The surface this minibinder covered on its target, a bacterial prephenate dehydratase domain-containing protein, took in a strand, a neighbouring helix and the loops around them. It offered exposed backbone for hydrogen bonding, small nonpolar side chains for packing and a scattering of polar and charged groups. The 94-residue binder met it mainly with its second and third helices.

Target sequence: MISTKVHKEQAVMIVHTLGPKGTNCEKAGLLWLKNKGVRGEVRLYETLEEALLHVKSTENSVLLGCAVYPFLHQIVFENLADLKIIDSFVMPTYNMVFAAKQHTMASDIQIVASHPAPAHLAKLFSSQVQFVTSNAQAALACASNAADGCITTIKAADEHRLKVIKDFGEVPMCFTIHGLKSIEGGSR

Starting binder sequence: SGERAQQLYEKLKRLVEKSPGRDPMFVTTLLENTVDGLMEVVLEEGLADNPEIKRLLREMGRNLNKAEADLPNAVAYHKKVLKYFKQARDIVMQ

Predicted complex (target, then binder):
Amino acid sequence: MISTKVHKEQAVMIVHTLGPKGTNCEKAGLLWLKNKGVRGEVRLYETLEEALLHVKSTENSVLLGCAVYPFLHQIVFENLADLKIIDSFVMPTYNMVFAAKQHTMASDIQIVASHPAPAHLAKLFSSQVQFVTSNAQAALACASNAADGCITTIKAADEHRLKVIKDFGEVPMCFTIHGLKSIEGGSR
Amino acid sequence: SGERAQQLYEKLKRLVEKSPGRDPMFVTTLLENTVDGLMEVVLEEGLADNPEIKRLLREMGRNLNKAEADLPNAVAYHKKVLKYFKQARDIVMQ
């Protein structure tokens, strides 16, 4: 048969995940779409819980989670009736660094800003850790003098023109893809 | 700008007023996000080296940490964040 018939446009996959723009979750979502060979986009939210609400209300949608997200276990177990993990993968993440403003002396570093997940790295440099909501916000706290130094990604440090004092290297991280059971295989 | 600082203050005030009876860690996170907005304003206004702004931002951070570490008493720490935020807002709007 000649393939001259009008082809239906392929469904667009939407990956809902934790923002803001430029984060590892966004990069992981884009990587997953590329590796699946699926046309789609990544949508970003302040929390995975908010992202999940949009997964439940939007066709052709999945949630991208991160193994170290503090409440991922709650998302999984509170939604067992209609949500399941359908894929997972490991991806290197931006280098974790200890950074400070130019000209900061080591003796002047008392408060180090950090997201809770890498906070043990902050304790190598100060007993006073200020928790922040993201690596980007750690760099912002340092740049605004809310803190003297920060644990952040090399990308966020560069964006705020911070001096990298220690580079801990890439962090391999496990990401998870969660899909609604009613649309998982199209069989129901 | 001073308008942004005022808008953030009104948001933070509402969050603290509605804090009783809500999950204290969730409220603390929303307050942290609002204080991050103030940090952006501080940078935009060139106030990062202002000693009083520096002190106020650090007191807000300390009380947010205390709220996370002492959840039963979180509302008291949230109120201290509001107090310091109001003072910082006043400086930004001068």

All structures and outcomes here were computed rather than measured, so treat them as plausible but unverified predictions.

## Trial 1: Glu68Arg

Binder Glu68, in helix 3, only grazed target Phe131. Relative to the starting design, Glu68Arg made the predicted interaction stronger, and the variant became the running best. The arginine brushed target Phe131 and Thr133, contacts too light to explain the gain.

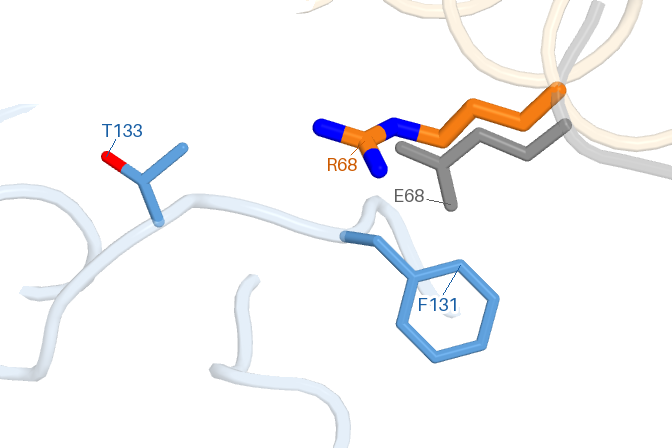
Glu68Arg beside target Phe131 and Thr133, with the old side chain in gray, the new one in orange and target residues in blue. In every panel, a dashed line is a polar contact in that particular model; the discussion ignores those that don't recur across predictions.

## Trial 2: Met39Tyr and Arg62Ser

Binder Met39, in helix 2, lay against target Leu140, Ala141, Ser144 and Ala146, while Arg62, in helix 3, skimmed target Gln130. The predicted binding outcome for the pair, compared with the running best, was a large loss. The variant could not be placed reliably on the target. A rigid ring may not have fitted where flexible methionine did, but Arg62Ser could also have been responsible.

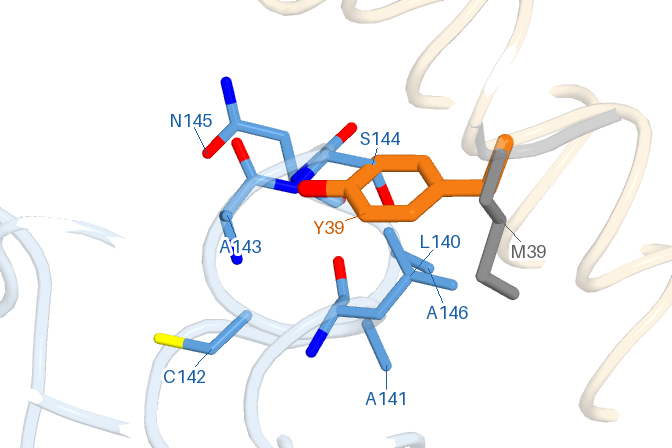
Met39Tyr laid onto the earlier design's pose, with target Leu140 through Ala146.

## Trial 3: Arg62Tyr and Asn65Tyr

Binder Arg62 had only its light touch on target Gln130. Asn65, a turn further along helix 3, packed against and hydrogen-bonded to Gln130 and also bonded to the backbone of target Val129 and Phe131. The modelled effect of the two tyrosines, judged against the running best, was a reduction in binding. Tyr62 made no lasting contact, Tyr65 rested on target Phe131, and binder Gly61 lost its backbone hydrogen bond to Gln130. Losing the asparagine's bonds was a plausible cause.

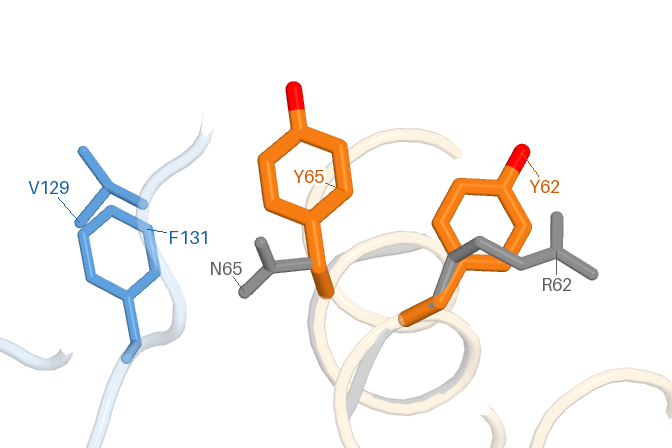
Arg62Tyr and Asn65Tyr near target Val129 and Phe131, with the old binder laid onto the new pose.

## Trial 4: Asn65Ile

Here binder Asn65, with its hydrogen bonds to the target strand, was changed alone. Checked in silico, Asn65Ile looked like a downgrade from the running best. Isoleucine leaned on target Val129 and Gln130. Binder Asp36 and Glu40 gained hydrogen bonds to target Thr133 and Gln137 respectively, while Gly61 again lost its own. A hydrocarbon side chain cannot bond to exposed backbone, and the gains elsewhere apparently did not compensate.

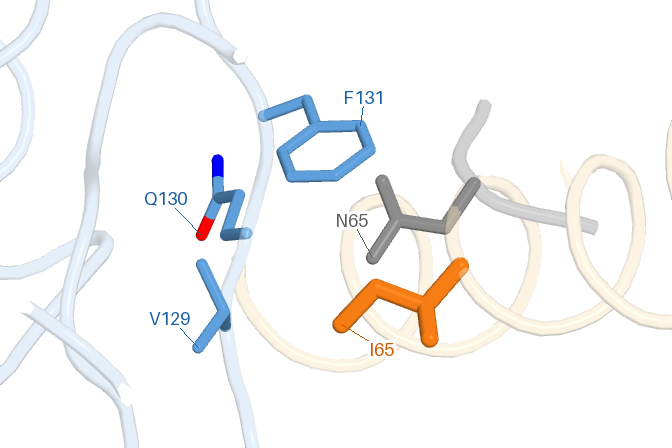
Asn65Ile against target Val129, Gln130 and Phe131.

## Trial 5: Ala48Leu

Binder Ala48, in the loop between helices 2 and 3, sat against target Ser144 and made a backbone hydrogen bond to Asn145. Predicted engagement of the target by the Ala48Leu variant fell far below that of the running best. No dependable pose emerged. The loop probably approached the target too closely to leave room for leucine.

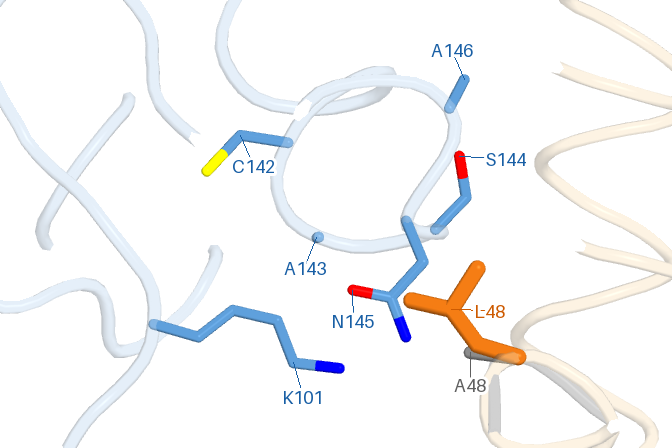
Ala48Leu laid onto the earlier design's pose, near target Lys101, Ser144 and Asn145.

## Trial 6: Asn65Gln

This mutation kept the amide through which binder Asn65 bonded to the target strand, but set it one methylene further out. Relative to the running best, Asn65Gln made the computed interaction weaker. Glutamine touched target Phe131 and reproduced none of the hydrogen bonds. Together with the tyrosine and isoleucine results, this suggested that the site depended on reach as well as polarity.

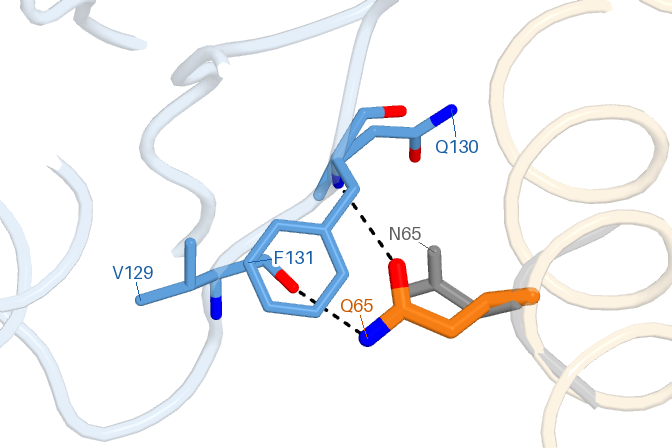
Asn65Gln alongside target Val129, Gln130 and Phe131.

## Trial 7: Glu32Arg and Arg58Ala

Binder Glu32, in helix 2, rested on target Thr133. Arg58, in helix 3, lay across target Ile111, Ala146 and Ala147, hydrogen-bonded to the Asn145 backbone and formed a salt bridge with Asp148. The predicted outcome for the pair, set against the running best, was a large loss. The binder had no convincing placement. Stripping away the contacts of Arg58 seemed the likelier cause, though the two mutations were not separated.

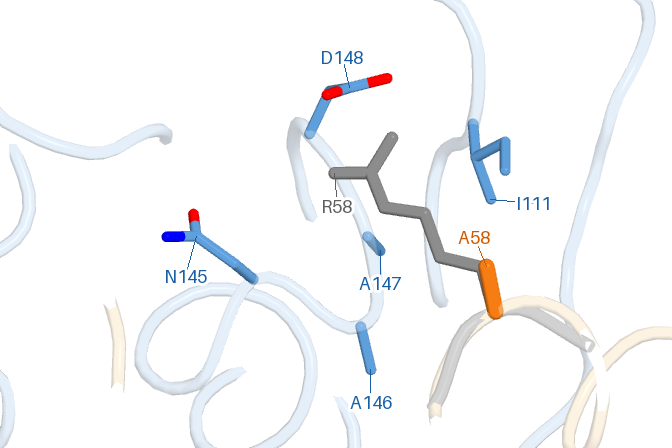
Arg58Ala laid onto the earlier design's pose, with target Ile111 and Asn145 through Asp148.

## Trial 8: Glu32Trp

Binder Glu32, whose contact was with target Thr133, was now replaced alone. The effect of Glu32Trp on modelled binding, judged against the running best, was an improvement, and it was carried forward. Tryptophan spread over target Gln130, Phe131, Val132, Thr133 and Gln137 and hydrogen-bonded to the Phe131 backbone. Its broad ring likely buried surface between the strand and helix that glutamate had left open. The gain came even though binder Asn65 lost its bonds to target Val129 and Gln130 in this model.

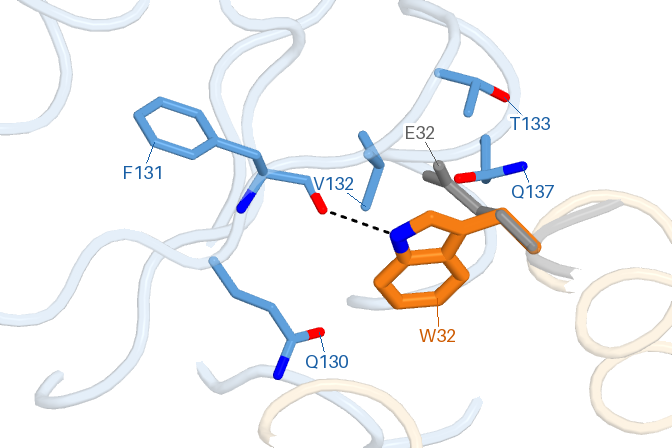
Glu32Trp with target Gln130 through Thr133 and Gln137, the old binder laid onto the new pose.

## Trial 9: Arg58Tyr

Binder Arg58 still packed against target Ala146 and Ala147, bonded to the Asn145 backbone and paired with Asp148. In silico, Arg58Tyr looked like a severe downgrade from the running best. There was no trustworthy pose to inspect. Tyrosine has bulk but lacks arginine's charge and flexible reach, which this target loop probably required.

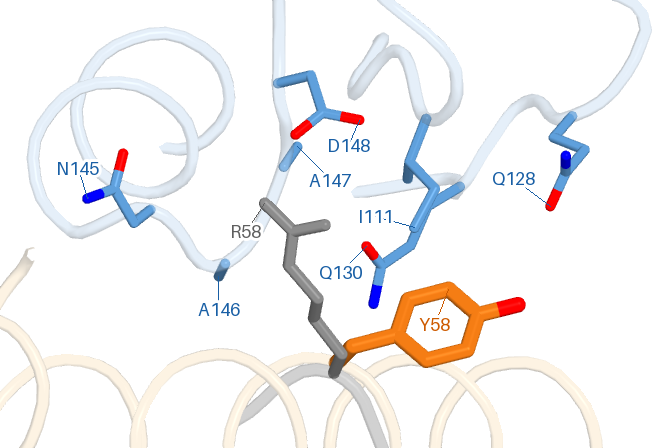
Arg58Tyr near target Ile111, Gln130 and Asn145 through Asp148.

## Trial 10: Thr29Tyr and Asp36Tyr

In binder helix 2, Thr29 touched target Thr133, while Asp36 hydrogen-bonded to target Gln137 and packed against it and Leu140. Predicted engagement by the double variant intensified over the running best, and both mutations were kept. Tyr29 reached target Thr47, Tyr69 and Phe71 as well as Thr133, and binder Phe26 also met Phe71. Tyr36 retained the packing without the hydrogen bond. Extending the interface onto an aromatic target loop may have driven the gain, but neither mutation was tested alone.

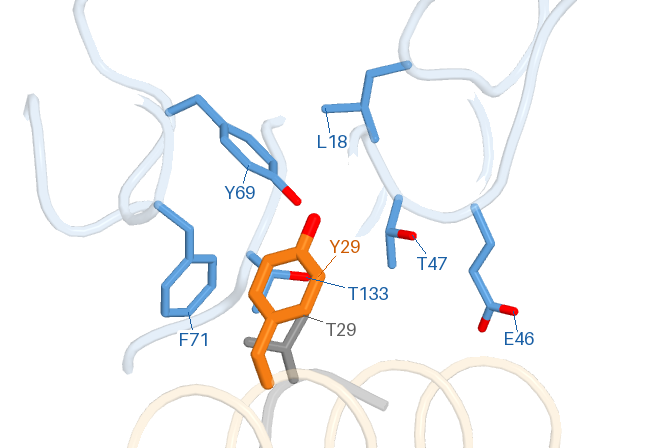
Thr29Tyr among target Thr47, Tyr69, Phe71 and Thr133.

## Trial 11: Gly61Tyr

Binder Gly61, in helix 3, made a backbone hydrogen bond to target Gln130. Relative to the running best, Gly61Tyr made the predicted interaction weaker. The tyrosine contacted target Gln130, Val132, Gln137 and Ala146 and bonded to Gln137. However, binder Trp32 came off Val132, Met39 came off Ala146, and Asn33 lost its bond to Gln137. The ring seemingly competed for surface that its neighbours already used.

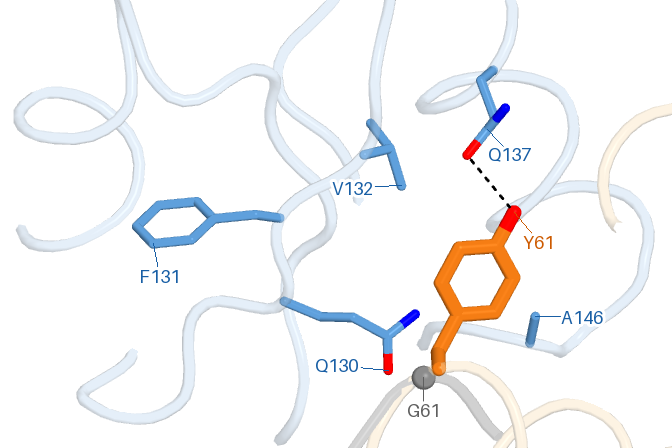
Gly61Tyr facing target Gln130, Val132, Gln137 and Ala146.

## Trial 12: Lys54Arg

Binder Lys54, in helix 3, leaned on target Asn145. The computed binding outcome for Lys54Arg was a wash against the running best, so lysine stayed. Arginine made the same contact, suggesting that either long, positive side chain served.

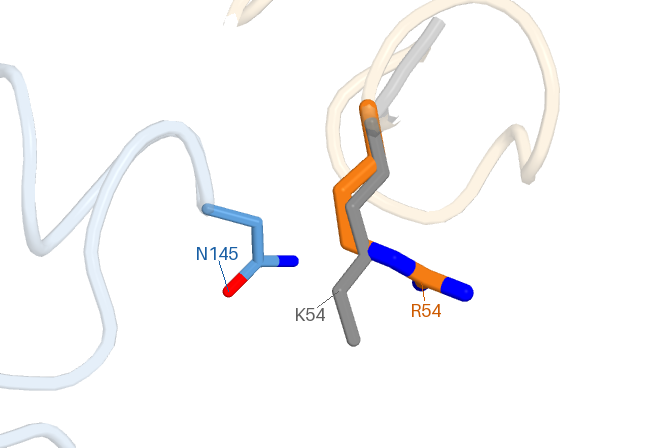
Lys54Arg next to target Asn145.

## Trial 13: Trp32Met

By now binder Trp32 covered target Gln130, Val132 and Thr133 and hydrogen-bonded to Gln137. The predicted effect of Trp32Met, judged against the running best, was neutral, and tryptophan remained. Methionine settled against target Phe131, Val132 and Thr133 without that bond. Nonpolar coverage therefore seemed to matter more than the indole itself.

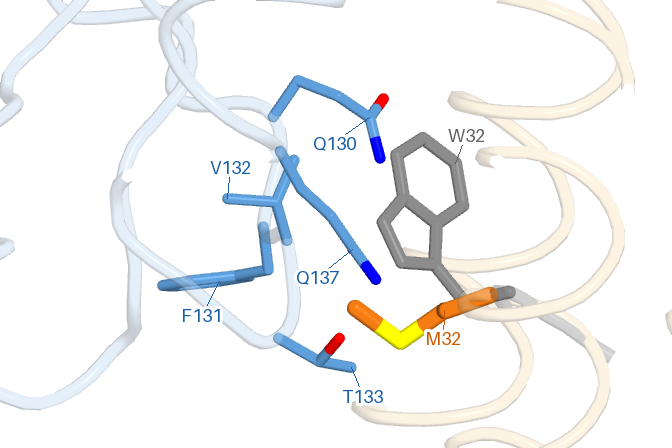
Trp32Met over target Gln130 through Thr133 and Gln137.

## Trial 14: Tyr36Ala and Glu40Arg

Binder Tyr36 lay on target Gln137 and Leu140, and Glu40, a turn along helix 2, also touched Leu140. Checked computationally, the pair looked like an upgrade and became the new running best. Ala36 kept the Gln137 contact, Arg40 kept the one with Leu140, and binder Tyr29 added target Pro70. Less bulk might have let the helix settle better, but Arg40 formed no salt bridge to the target, and the contacts left the gain largely unexplained.

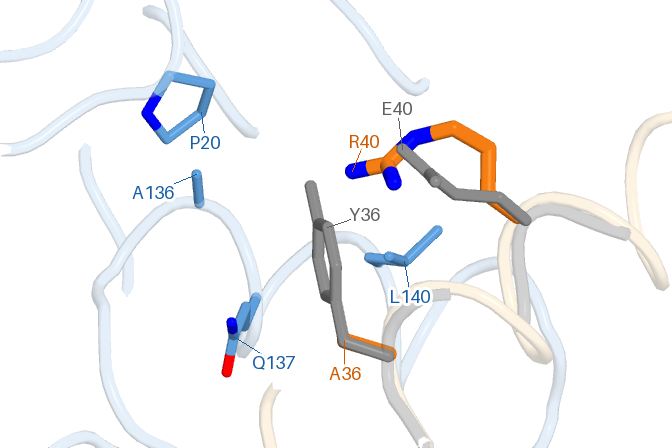
Tyr36Ala and Glu40Arg with target Pro20, Ala136, Gln137 and Leu140.

## Trial 15: Tyr29Phe and Met39Gln

Binder Tyr29 contacted target Thr47, Tyr69, Pro70, Phe71 and Thr133, and Met39 still covered target Leu140, Ala141, Ser144 and Ala146. Modelled engagement by this variant stayed about level with the running best, which was retained. Phe29 gave up only Pro70, and Gln39 kept all of methionine's partners. The hydroxyl at 29 appeared dispensable, and shape may have counted for more than polarity at 39.

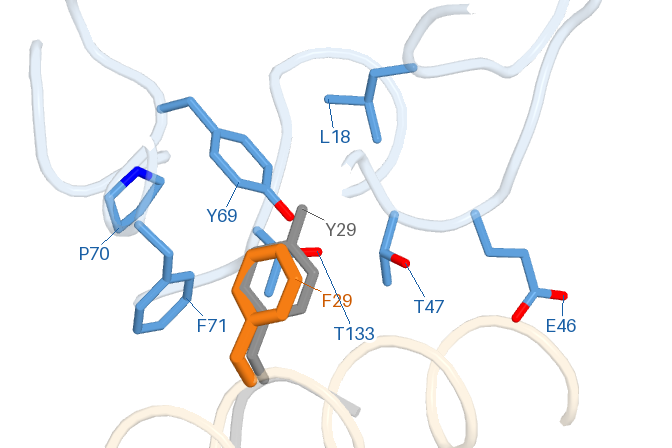
Tyr29Phe among target Thr47, Tyr69, Pro70, Phe71 and Thr133.

## Trial 16: Leu15Ile

Binder Leu15, in helix 1, had no persistent contact with the target. Relative to the running best, Leu15Ile made the predicted interaction neither stronger nor weaker, and it was not kept. Isoleucine also stayed clear of the target. A salt bridge from binder Asp49 to target Lys101 disappeared, hinting that it contributed little.

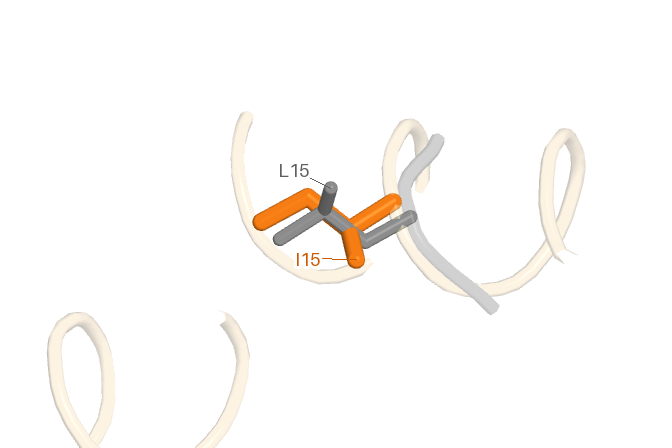
Leu15Ile, with no target residue close enough to be drawn.

## Trial 17: Lys11Glu and Leu43Phe

Binder Lys11, in helix 1, formed a salt bridge with target Glu46, and Leu43, in helix 2, sat on target Ala143 and Ser144. The expected binding outcome for the pair, compared with the running best, was a loss. Glu11 held no stable contact, while Phe43 touched target Leu140, Ala143 and His160 but left Ser144. Placing a negative charge near Glu46, enlarging residue 43, or both could have been the cause.

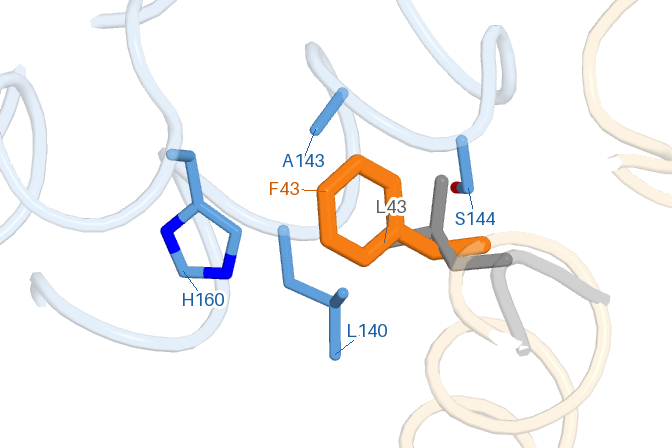
Leu43Phe beside target Leu140, Ala143, Ser144 and His160.

## Trial 18: Tyr29Trp and Met39Phe

Binder Tyr29 spanned target Thr47, Thr133 and the loop from Tyr69 to Phe71, while Met39 occupied the target patch around Ala141 and Ser144. The computed effect of enlarging both, judged against the running best, was a reduction in binding. Trp29 traded target Thr47 for Pro116, which binder Arg68 no longer touched, and Phe39 lost Ser144. Binder Trp32 also shifted, losing target Val132 and its bond to Gln137. Either larger ring may have disturbed the seating of helix 2.

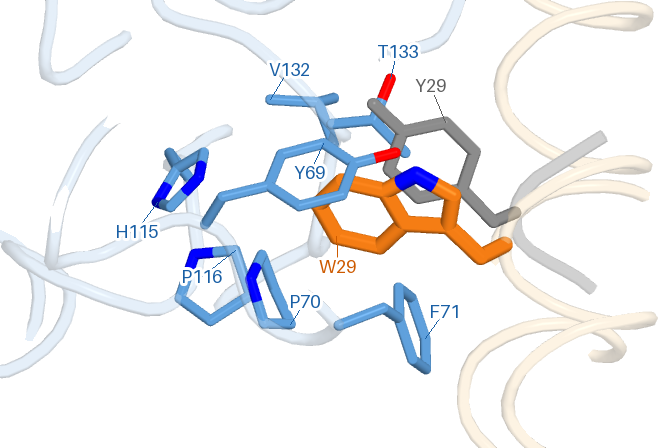
Tyr29Trp near target Tyr69, Pro70, Phe71, Pro116 and Thr133.

## The overall best design

The best design came from trial 14, and its predicted binding was far better than that of the start, with a confidently modelled interface. It carried Thr29Tyr, Glu32Trp, Asp36Ala, Glu40Arg and Glu68Arg.

Final binder sequence: SGERAQQLYEKLKRLVEKSPGRDPMFVTYLLWNTVAGLMRVVLEEGLADNPEIKRLLREMGRNLNKARADLPNAVAYHKKVLKYFKQARDIVMQ

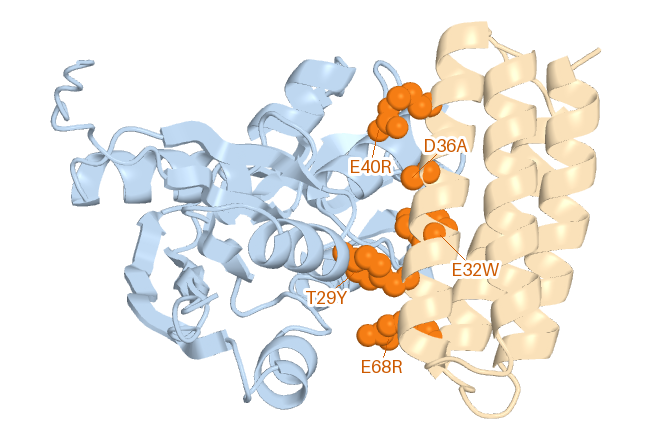
The whole final complex, with the target in pale blue, the binder in pale orange and the side chains that differ from the start as orange spheres.

The predictions favored polar anchors on binder helix 3: arginine at 58 for target Asp148 and the nearby backbone, and asparagine at 65 for the target strand. On helix 2 they favored a large, mostly nonpolar side chain at 32, either tryptophan or methionine, over target Val132 and Thr133. Paired mutations pointed less firmly to tyrosine or phenylalanine at 29 against the target's aromatic loop, flexible methionine or glutamine at 39, and alanine at 36 together with arginine at 40. Arginine was also preferred to glutamate at 68.

The predictions argued against bulk at binder Ala48 and Gly61, and against replacing Arg58 or Asn65, the latter even with glutamine. Aromatic rings at 39, tryptophan at 29, phenylalanine at 43, serine or tyrosine at 62 and charge reversals at 11 or 32 appeared only in losing pairs, so they remained suspects to approach with caution.